Fitting an antibody to the aromatic and acidic surface of MepB

This site on MepB, a protein from Bacillota, poses two chemical problems at once. Its aromatic side chains offer broad faces to pack against, while a nearby loop carries a run of acidic residues that are costly to pull out of water without polar partners. A binder has to accommodate both.

The target sequence is: MDDKNFIRYIGDYRVHDSSIETILQNEDIIQVYLISNENEKIIVTFIDVKSMKSNRPEGMILYSISEMKEQPPFRKFIFVNWDEDNDASLEIIAKDCIFNN

The starting antibody Fv is: VH: EVQLQESGPSLVKPSQTLSLTCSVTGDSITSGPWSWIRKFPGNKLEYMGYIGYRGKARYHPSLKSRISITRDTSKNQYYLQLNSVTTEDTATYYCARTNSPYWGQGTSVTVSS VL: DIVLTQSPATLSVTPGDSVSLSCRASQSVSNFLHWYQQKSHESPRLLIKYASVLVSGIPSRFSGSGSGTDFTLSINSVETEDFGMYFCQQIFKKIGTFGGGTKLEIK

Predicted complex (target, then binder):
């Protein structure tokens, strides 16, 4: 948790307690597929991706997705792991983020 | 439907350890984080802590030195231990699925000599 | 630590009145704020999740608004069953703390 660089949590309430099902990348677009705690599918699409840093992200249970300060035009997104002792992680730097069902 | 039920003693003497059990039905204890919350006389709520998806517990800083939350997945139960109790620990204790509508009925605990 | 300050401490109303209860956070909690009702001898009942999402089965006379630091629970036309305690809880952090509560009582 980096309070000084934190901007906001993104997405709606269904992100809380969701899990990462799969991550698909096509060129500079990344789609992160989430499954909510009520078994709803949520797709988070990142556009003009500059980087993705991950460590075993599939199966990670989310507390939230944090937007952190980043040099414009890019935005930094951290998928916040519910389990503090688990080193699973996912960080994406991209120009935009879109939620779909 | 998820159901939770607290159990344990209603009277505990000062300096002893308060031990409570939450029995969970309708879902596996491993499917979510589970909390302990208490309500003091005077209608104040205190979040005590939770046990997470993998069995690691986290606690309110004010209780960290004397609280323990554990679970037994084979019994589908989780537990509260509160050491060195005083009369200030007199409260109704609730178990709940963290950040959800599912709460137990609560159990009243009095700390008195 | 995130402190939630609820006001007023007590609100006396006549059934049929519309009321607003305030919860203010010492720092931004985004929309990670829940509202609970607790009647005597009952468990807390979740009314509103994430500042504004009405929980299934809760009467539509309840609504929530706000984000960041200032939050409001509104009850349109209070019914006799609505009297009791109301608490806000921040879940912005994993150790989710509660406000001090507002007592809604009959005038």
């Amino acid at each position: 948790m980096d309070d000084k660089n934190f901007i906001r949590y993104i997405g709606d309430y269904r992100v809380h307690d969701s899990s990462i099902e799969t991550i698909l990348q096509n060129e500079d677009i990344i789609q992160v597929y989430l499954i909510s705690n009520e078994n709803e599918k949520i797709i988070v699409t990142f556009i003009d991706v500059k980087s993705m840093k991950s460590n075993r992200p599939e199966g990670m249970i989310l507390y939230s997705i944090s937007e952190m300060k980043e040099q414009p035009p890019f935005r930094k997104f951290i998928f916040v792991n519910w389990d503090e002792d688990n080193d699973a992680s996912l960080e994406i730097i991209a120009k935009d983020c879109i939620f779909n069902n | 439907e998820v159901q939770l039920q607290e159990s344990g003693p209603s009277l505990v003497k000062p300096s002893q350890t308060l031990s409570l059990t939450c029995s969970v039905t309708g879902d596996s204890i491993t499917s979510g984080p589970w909390s302990w919350i208490r309500k003091f006389p005077g209608n104040k709520l205190e979040y005590m802590g939770y046990i997470g998806y993998r069995g690691k517990a986290r606690y309110h800083p004010s209780l960290k030195s004397r609280i323990s939350i554990t679970r037994d997945t084979s019994k589908n139960q989780y537990y509260l231990q509160l050491n060195s109790v005083t009369t200030e620990d007199t409260a109704t204790y609730y178990c709940a699925r963290t950040n959800s509508p599912y709460w137990g009925q609560g159990t009243s605990v009095t700390v008195s000599s | 630590d995130i402190v939630l300050t609820q006001s007023p401490a007590t609100l006396s109303v006549t059934p049929g009145d519309s009321v607003s209860l305030s919860c203010r956070a010492s720092q931004s909690v985004s929309n990670f704020l829940h509202w609970y009702q607790q009647k005597s001898h009952e468990s807390p009942r979740l009314l509103i999740k994430y500042a504004s999402v009405l929980v299934s089965g809760i009467p539509s006379r309840f609504s929530g608004s706000g984000s960041g630091t200032d939050f409001t629970l509104s009850i349109n036309s209070v019914e006799t069953e609505d009297f009791g305690m109301y608490f806000c809880q921040q879940i912005f952090k994993k150790i989710g703390t509660f406000g001090g509560g507002t007592k809604l009582e009959i005038k």

Every structure and binding effect here is computed, not measured. Numbering is sequential along each chain. Antibody residues carry a VH or VL label, and unlabelled residues belong to MepB.

At the start, VH surrounds Trp82 and meets the acidic loop of Asp83, Glu84 and Asp85, while VL covers Phe6, Tyr9, Tyr13 and Tyr63. Each variant is made from the current lead, the best design so far, and compared with it.

1. Q: What happens with VH Y50P in CDR-H2 and VL K49H in the framework? A: Predicted binding is greatly reduced. VH Pro50 still touches Trp82 and VL His49 still touches Tyr13, so the contacts alone do not explain it. Proline may be a poor substitute for a broad aromatic ring, or may strain the backbone, but the two effects cannot be separated.

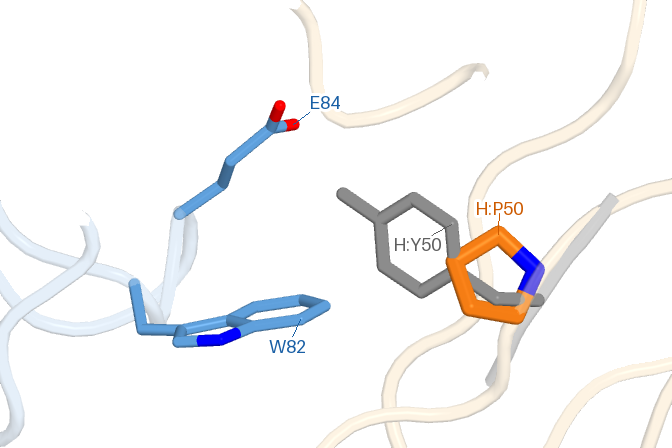
VH Y50P beside Trp82 and Glu84, with the old side chain gray, the new one orange and target residues blue. In every panel, a dashed line is a polar contact in that particular model; the description keeps to bonds found in a majority of the models.

2. Q: What if serine and phenylalanine trade places, through VL S30F in CDR-L1 and VL F92S in CDR-L3? A: The swap is predicted to weaken binding. VL Phe92 lies against Phe6 and Tyr9 and makes a backbone hydrogen bond to Tyr9, whereas serine there only grazes Tyr9 and Tyr63. VL Phe30 picks up packing against Phe6 and Tyr9, apparently without making up the difference.

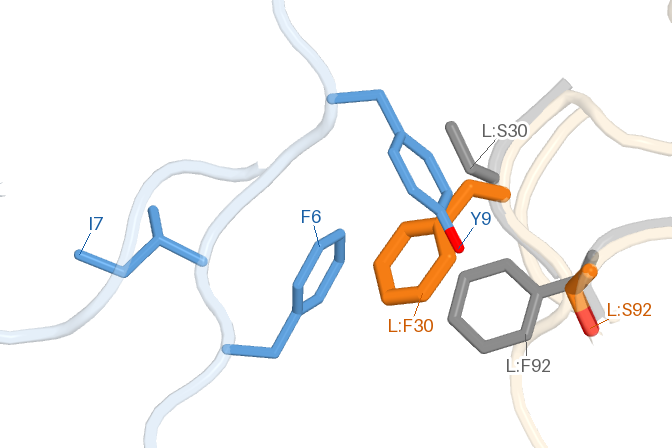
VL F92S and VL S30F with Phe6, Ile7 and Tyr9.

3. Q: How does VH Y50L fare alongside VL S30T? A: This pair is predicted to weaken binding sharply. VL Thr30 rests against Phe6 and Tyr9, where serine only brushes Tyr9, and VH Leu50 keeps the contact with Trp82. Both variants lacking VH Tyr50 fare badly, which suggests that Trp82 prefers an aromatic neighbor here, though neither isolates the position.

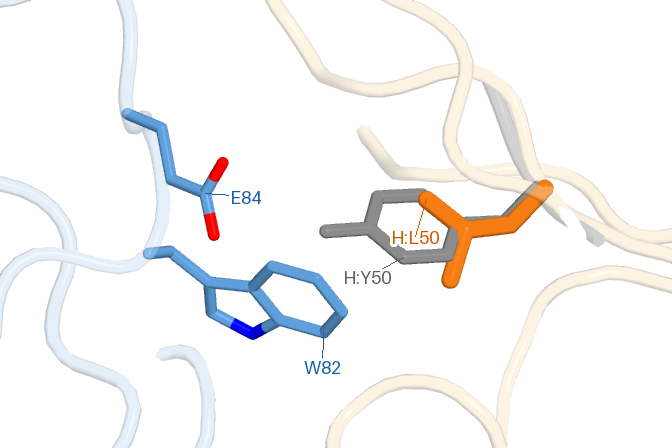
VH Y50L near Trp82 and Glu84.

4. Q: What comes of two branched side chains, VH Y53V in CDR-H2 and VH T98I in CDR-H3? A: Predicted binding is much reduced. In the current lead, VH Tyr53 covers Ile61 and Trp82, and VH Thr98 also meets Trp82. The variant cannot be placed reliably on MepB, so its contacts are unknown. Shrinking one neighbor of Trp82 while enlarging another may spoil the fit.

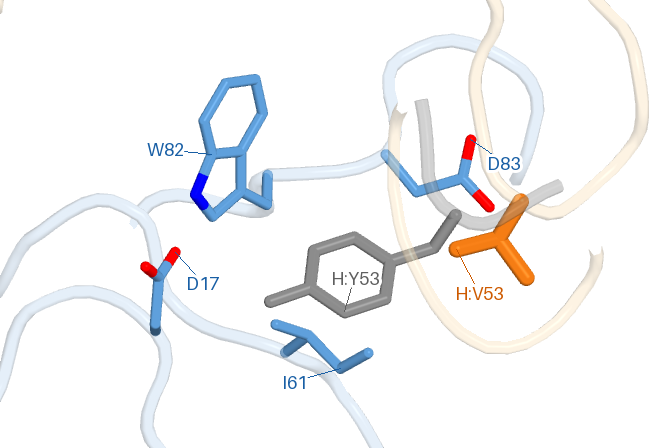
VH Y53V with Asp17, Ile61, Trp82 and Asp83.

5. Q: What does a larger ring do in VL F92W? A: On its own, it is predicted to weaken binding greatly. The tryptophan keeps Phe6 and Tyr9 and reaches Met1, and VL Ser30 settles against Tyr9, but the backbone hydrogen bond from VL position 92 to Tyr9 disappears. Despite the added contact, the indole may be the wrong shape for this space.

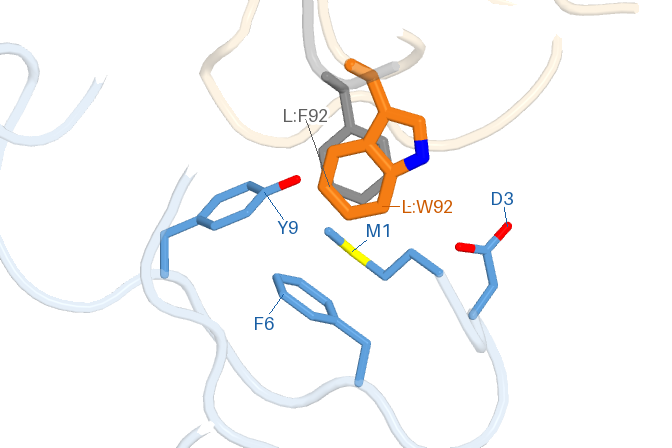
VL F92W among Met1, Asp3, Phe6 and Tyr9.

6. Q: Does one more carbon matter in CDR-L2, with VL V53I? A: Predicted binding is essentially unchanged, and the starting design remains the current lead. Isoleucine leans on Tyr13 as valine does, while VL Lys49 loses its contact with that ring. Either small hydrophobic side chain seems to serve.

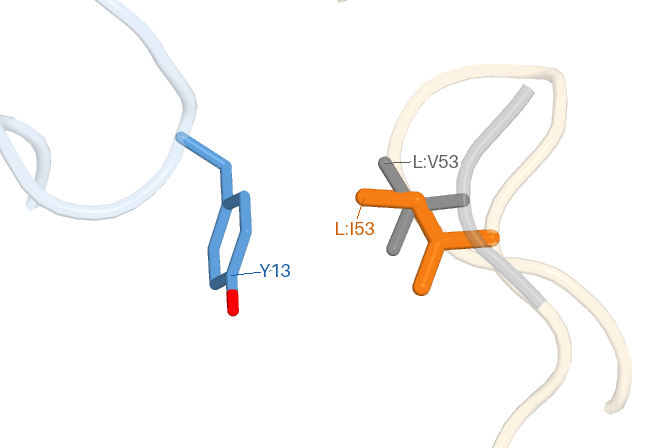
VL V53I next to Tyr13.

7. Q: What follows when VH N99L turns a CDR-H3 amide into a hydrocarbon? A: Predicted binding is strongly reduced. VH Asn99 hydrogen-bonds to His16, while leucine instead presses against Asp17 and Trp82. The likely cost is twofold: a histidine loses its partner, and a carboxylate gains a greasy neighbor.

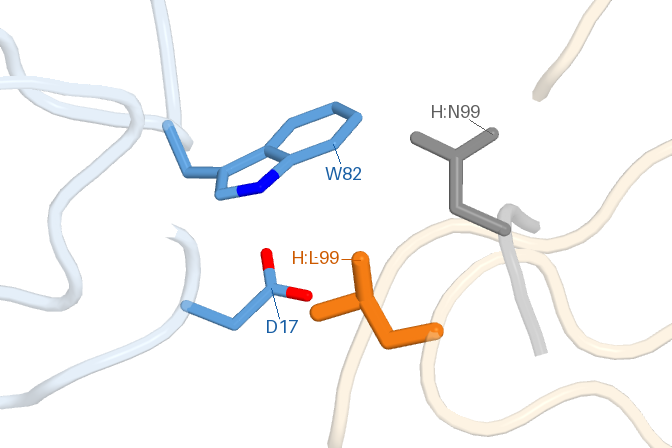
VH N99L with Asp17 and Trp82, the old binder overlaid on the new pose.

8. Q: How about VH K56S in CDR-H2 with VL F32W in CDR-L1? A: Predicted binding is improved, and this variant becomes the current lead. VL Trp32 keeps the phenylalanine's contacts with Tyr9 and Ser64 and adds His16 and Tyr63. VH Ser56 touches Asp85, as the lysine does. Meanwhile VL Lys49 lets go of Tyr13, and VL Tyr50 of His16. The indole plausibly fills its aromatic surroundings better, although either replacement could supply the gain.

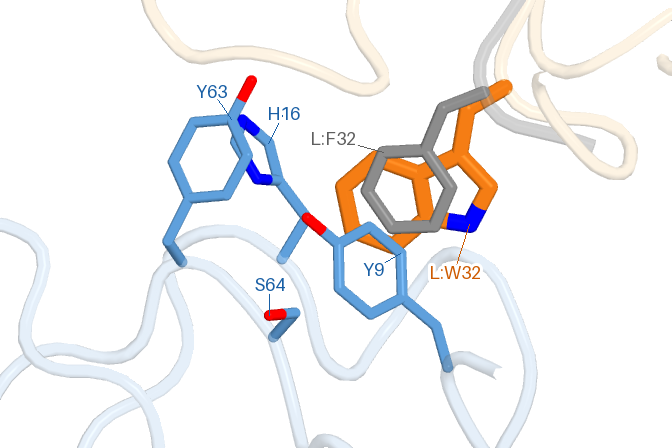
VL F32W among Tyr9, His16, Tyr63 and Ser64.

9. Q: What is the effect of VH P33Y in CDR-H1 plus VL Y50R in CDR-L2? A: Together they are predicted to weaken binding severely. In the current lead, VH Pro33 sits against Trp82 and VL Tyr50 against Tyr13. The variant has no trustworthy modelled arrangement, so crowding at Trp82 and lost ring packing at Tyr13 are only guesses.

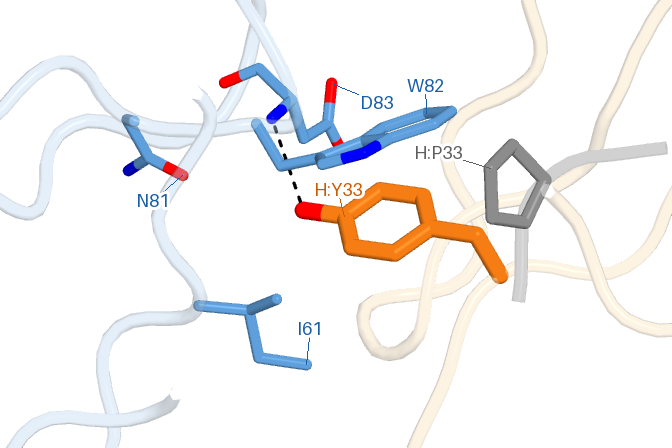
VH P33Y with Ile61, Asn81, Trp82 and Asp83.

10. Q: What results from VH R58K in CDR-H2 and VL K94V in CDR-L3? A: Predicted binding is reduced. Both original residues form salt bridges with Glu84, and both bridges vanish, although VH Lys58 still touches it. VL Val94 retains packing against Tyr63 and Trp82 but cannot reproduce the lysine's hydrogen bonds to the backbone of Asn81 and Trp82. Packing alone seems a poor substitute for these polar links.

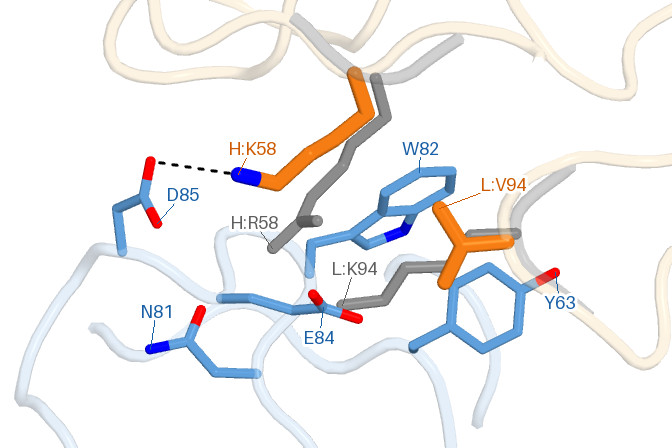
VL K94V and VH R58K with Tyr63, Asn81, Trp82, Glu84 and Asp85.

11. Q: How does CDR-H2 respond to VH Y53M and VH S56R? A: The combination is predicted to weaken binding. VH Met53 keeps Ile61 and Trp82 and adds Asp83, but lacks the hydrogen bond that tyrosine makes to Asp17 in the current lead. VH Arg56 gains a salt bridge to Asp85, VL Lys49 gains one to Glu38, and VL Tyr50 regains His16. Losing the tyrosine may outweigh all this, since exposed salt bridges often contribute little.

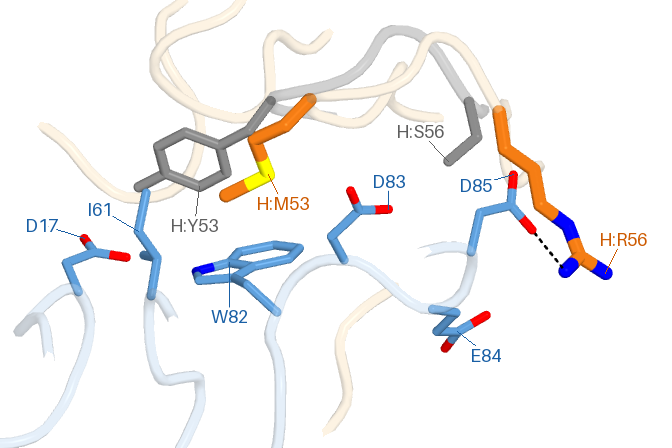
VH Y53M and VH S56R with Asp17, Ile61 and Trp82 through Asp85.

12. Q: What does VL F92W do now that VL Trp32 is present? A: Predicted binding is again greatly reduced. This time the tryptophan preserves both the packing against Phe6 and Tyr9 and the backbone hydrogen bond, so its own contacts offer no explanation. VH Asn99 loses its bond to His16, hinting that the bulkier ring shifts the wider interface.

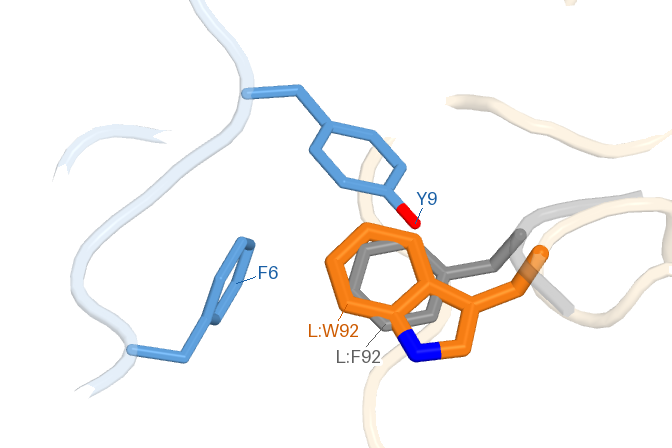
VL F92W beside Phe6 and Tyr9.

13. Q: What happens when VL S30E puts a negative charge in CDR-L1? A: The replacement is predicted to strengthen binding and joins the current lead. Serine has no steady contact here, but glutamate lies along Arg8 and Tyr9 and hydrogen-bonds to the Tyr9 backbone. VH Arg58 also gains a salt bridge to Asp85. Longer reach and a hydrogen-bond acceptor probably account for the gain, perhaps helped by the positive charge of Arg8.

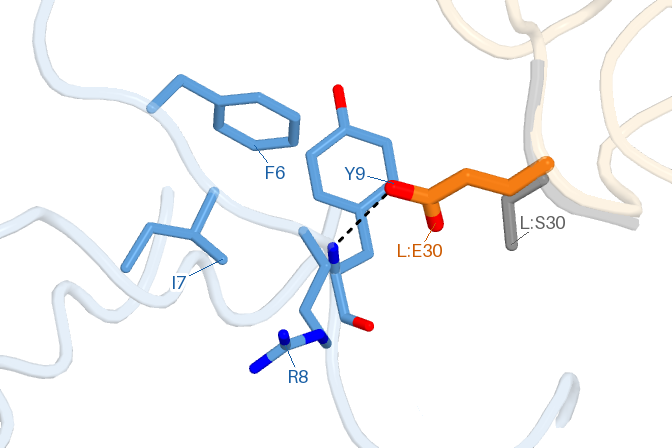
VL S30E with Phe6, Ile7, Arg8 and Tyr9.

14. Q: How does VH N99L behave in this new background? A: It is once more predicted to weaken binding sharply. Leucine trades the His16 hydrogen bond for contact with Asp17. VH Tyr53 also loses its bond to Asp17, and VH Arg54 its packing against Asp83. Two matching results from this single replacement argue that the spot favors a polar side chain.

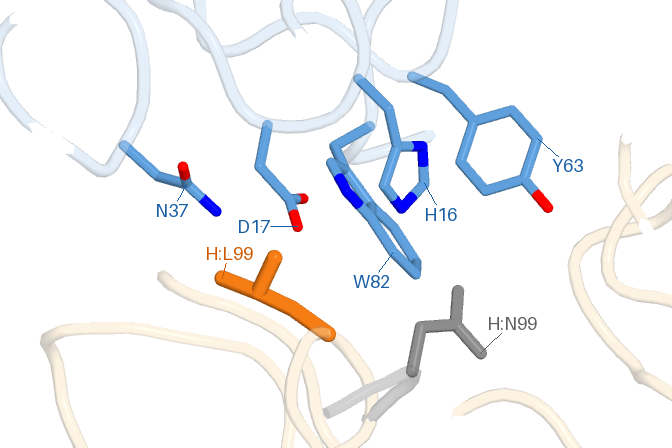
VH N99L among His16, Asp17, Asn37, Tyr63 and Trp82.

15. Q: What about two new aromatics, VH S56Y and VL E30W? A: Predicted binding is much reduced. VH Tyr56 still meets Asp85 but drops the hydrogen bond that serine now makes to Asp83. VL Trp30 lies against Phe6 and Arg8, giving up Tyr9 and its backbone. Each ring displaces a hydrogen bond, and either loss could matter.

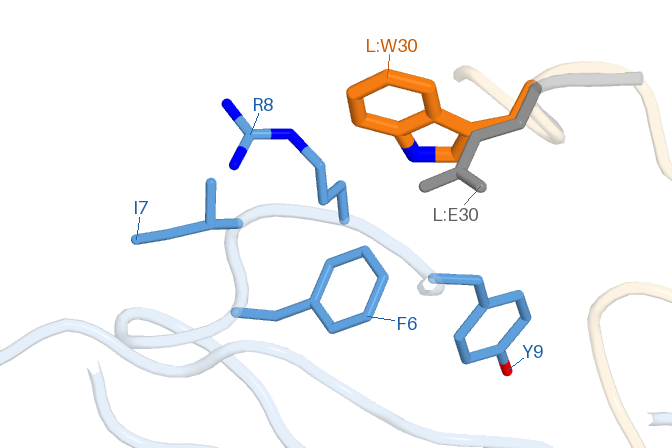
VL E30W with Phe6, Ile7, Arg8 and Tyr9.

16. Q: Where do VH P33A and the charge reversal VL E30R take the design? A: They are predicted to weaken binding greatly. VH Ala33 still touches Trp82. VL Arg30 forms a salt bridge with Asp3 and contacts Phe6 and Tyr9, but the glutamate's hydrogen bond is gone. VL Phe92 also loses Phe6 and its own bond to Tyr9, so the arginine may be intruding on its neighbor.

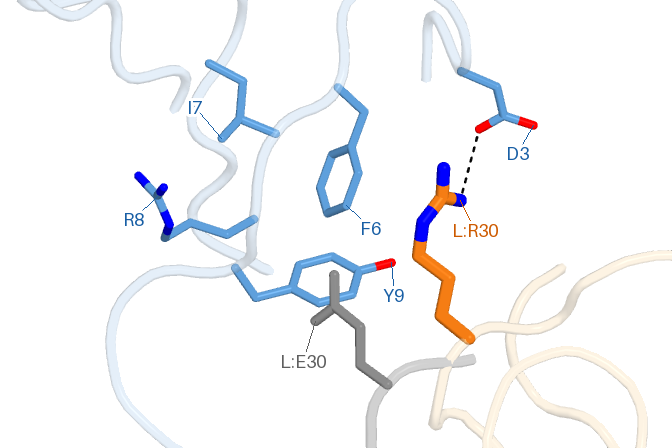
VL E30R with Asp3 and Phe6 through Tyr9.

17. Q: What does VH Y53M yield when paired with VL F92N? A: Predicted binding is steeply reduced. Methionine keeps Ile61 and Trp82 without bonding to Asp17, and VL Asn92 merely skims Tyr9 and Tyr63. VL Glu30 loses Arg8 and its Tyr9 hydrogen bond, VH Ser56 loses its bond to Asp83, and VH Arg54 approaches the like charge of MepB's Arg56. Removing both rings appears to unsettle both chains' contacts.

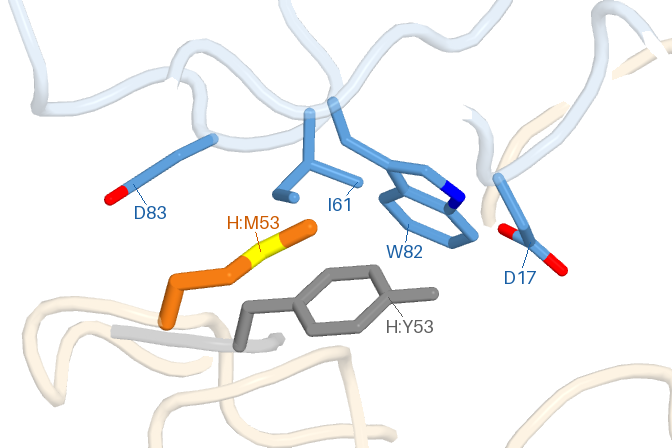
VH Y53M near Asp17, Ile61, Trp82 and Asp83.

18. Q: How do the more polar VH Y53Q and VL F92Y compare? A: This variant is predicted to weaken binding strongly. VH Gln53 hydrogen-bonds to the backbone of Gly59 and Ile61 but leaves Asp17 and Trp82. VL Tyr92 keeps Tyr9 and loses Phe6. Several backbone hydrogen bonds form around Trp82 and Asp83, while VH Arg58 loses its bridge to Asp85. The new bonds seemingly cannot repay the lost aromatic packing.

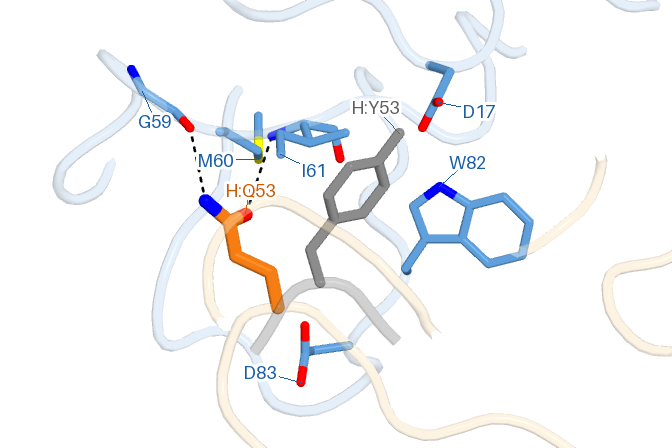
VH Y53Q with Asp17, Gly59, Met60, Ile61, Trp82 and Asp83.

The best design overall is variant 13, which carries VH K56S, VL S30E and VL F32W. Its predicted binding is greatly improved over the start, and its interface is modelled with confidence.

Its sequence is: VH: EVQLQESGPSLVKPSQTLSLTCSVTGDSITSGPWSWIRKFPGNKLEYMGYIGYRGSARYHPSLKSRISITRDTSKNQYYLQLNSVTTEDTATYYCARTNSPYWGQGTSVTVSS VL: DIVLTQSPATLSVTPGDSVSLSCRASQSVENWLHWYQQKSHESPRLLIKYASVLVSGIPSRFSGSGSGTDFTLSINSVETEDFGMYFCQQIFKKIGTFGGGTKLEIK

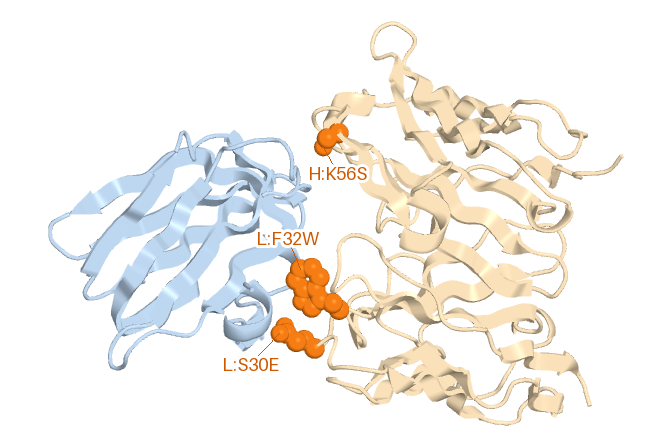
The final complex, with MepB pale blue, the antibody pale orange and side chains that differ from the start as orange spheres.

The predictions favor a binder with well-sized rings on MepB's aromatic patches. Around Trp82, that means keeping VH Tyr50 and VH Tyr53 beside the compact VH Pro33 and VH Thr98, although this evidence comes from paired replacements. Around Tyr9, it means phenylalanine at VL 92 and, probably, tryptophan at VL 32. At Tyr13, VL 53 accepts valine or isoleucine.

They also favor precisely placed polar groups: VH Asn99 for His16, VL Glu30 for the Tyr9 backbone, and VH Ser56, VH Arg58 and VL Lys94 along the acidic loop. They argue against tryptophan at VL 92, leucine at VH 99, and trading established rings or hydrogen bonds for new contacts, since several variants that add packing or salt bridges are still predicted to bind more weakly.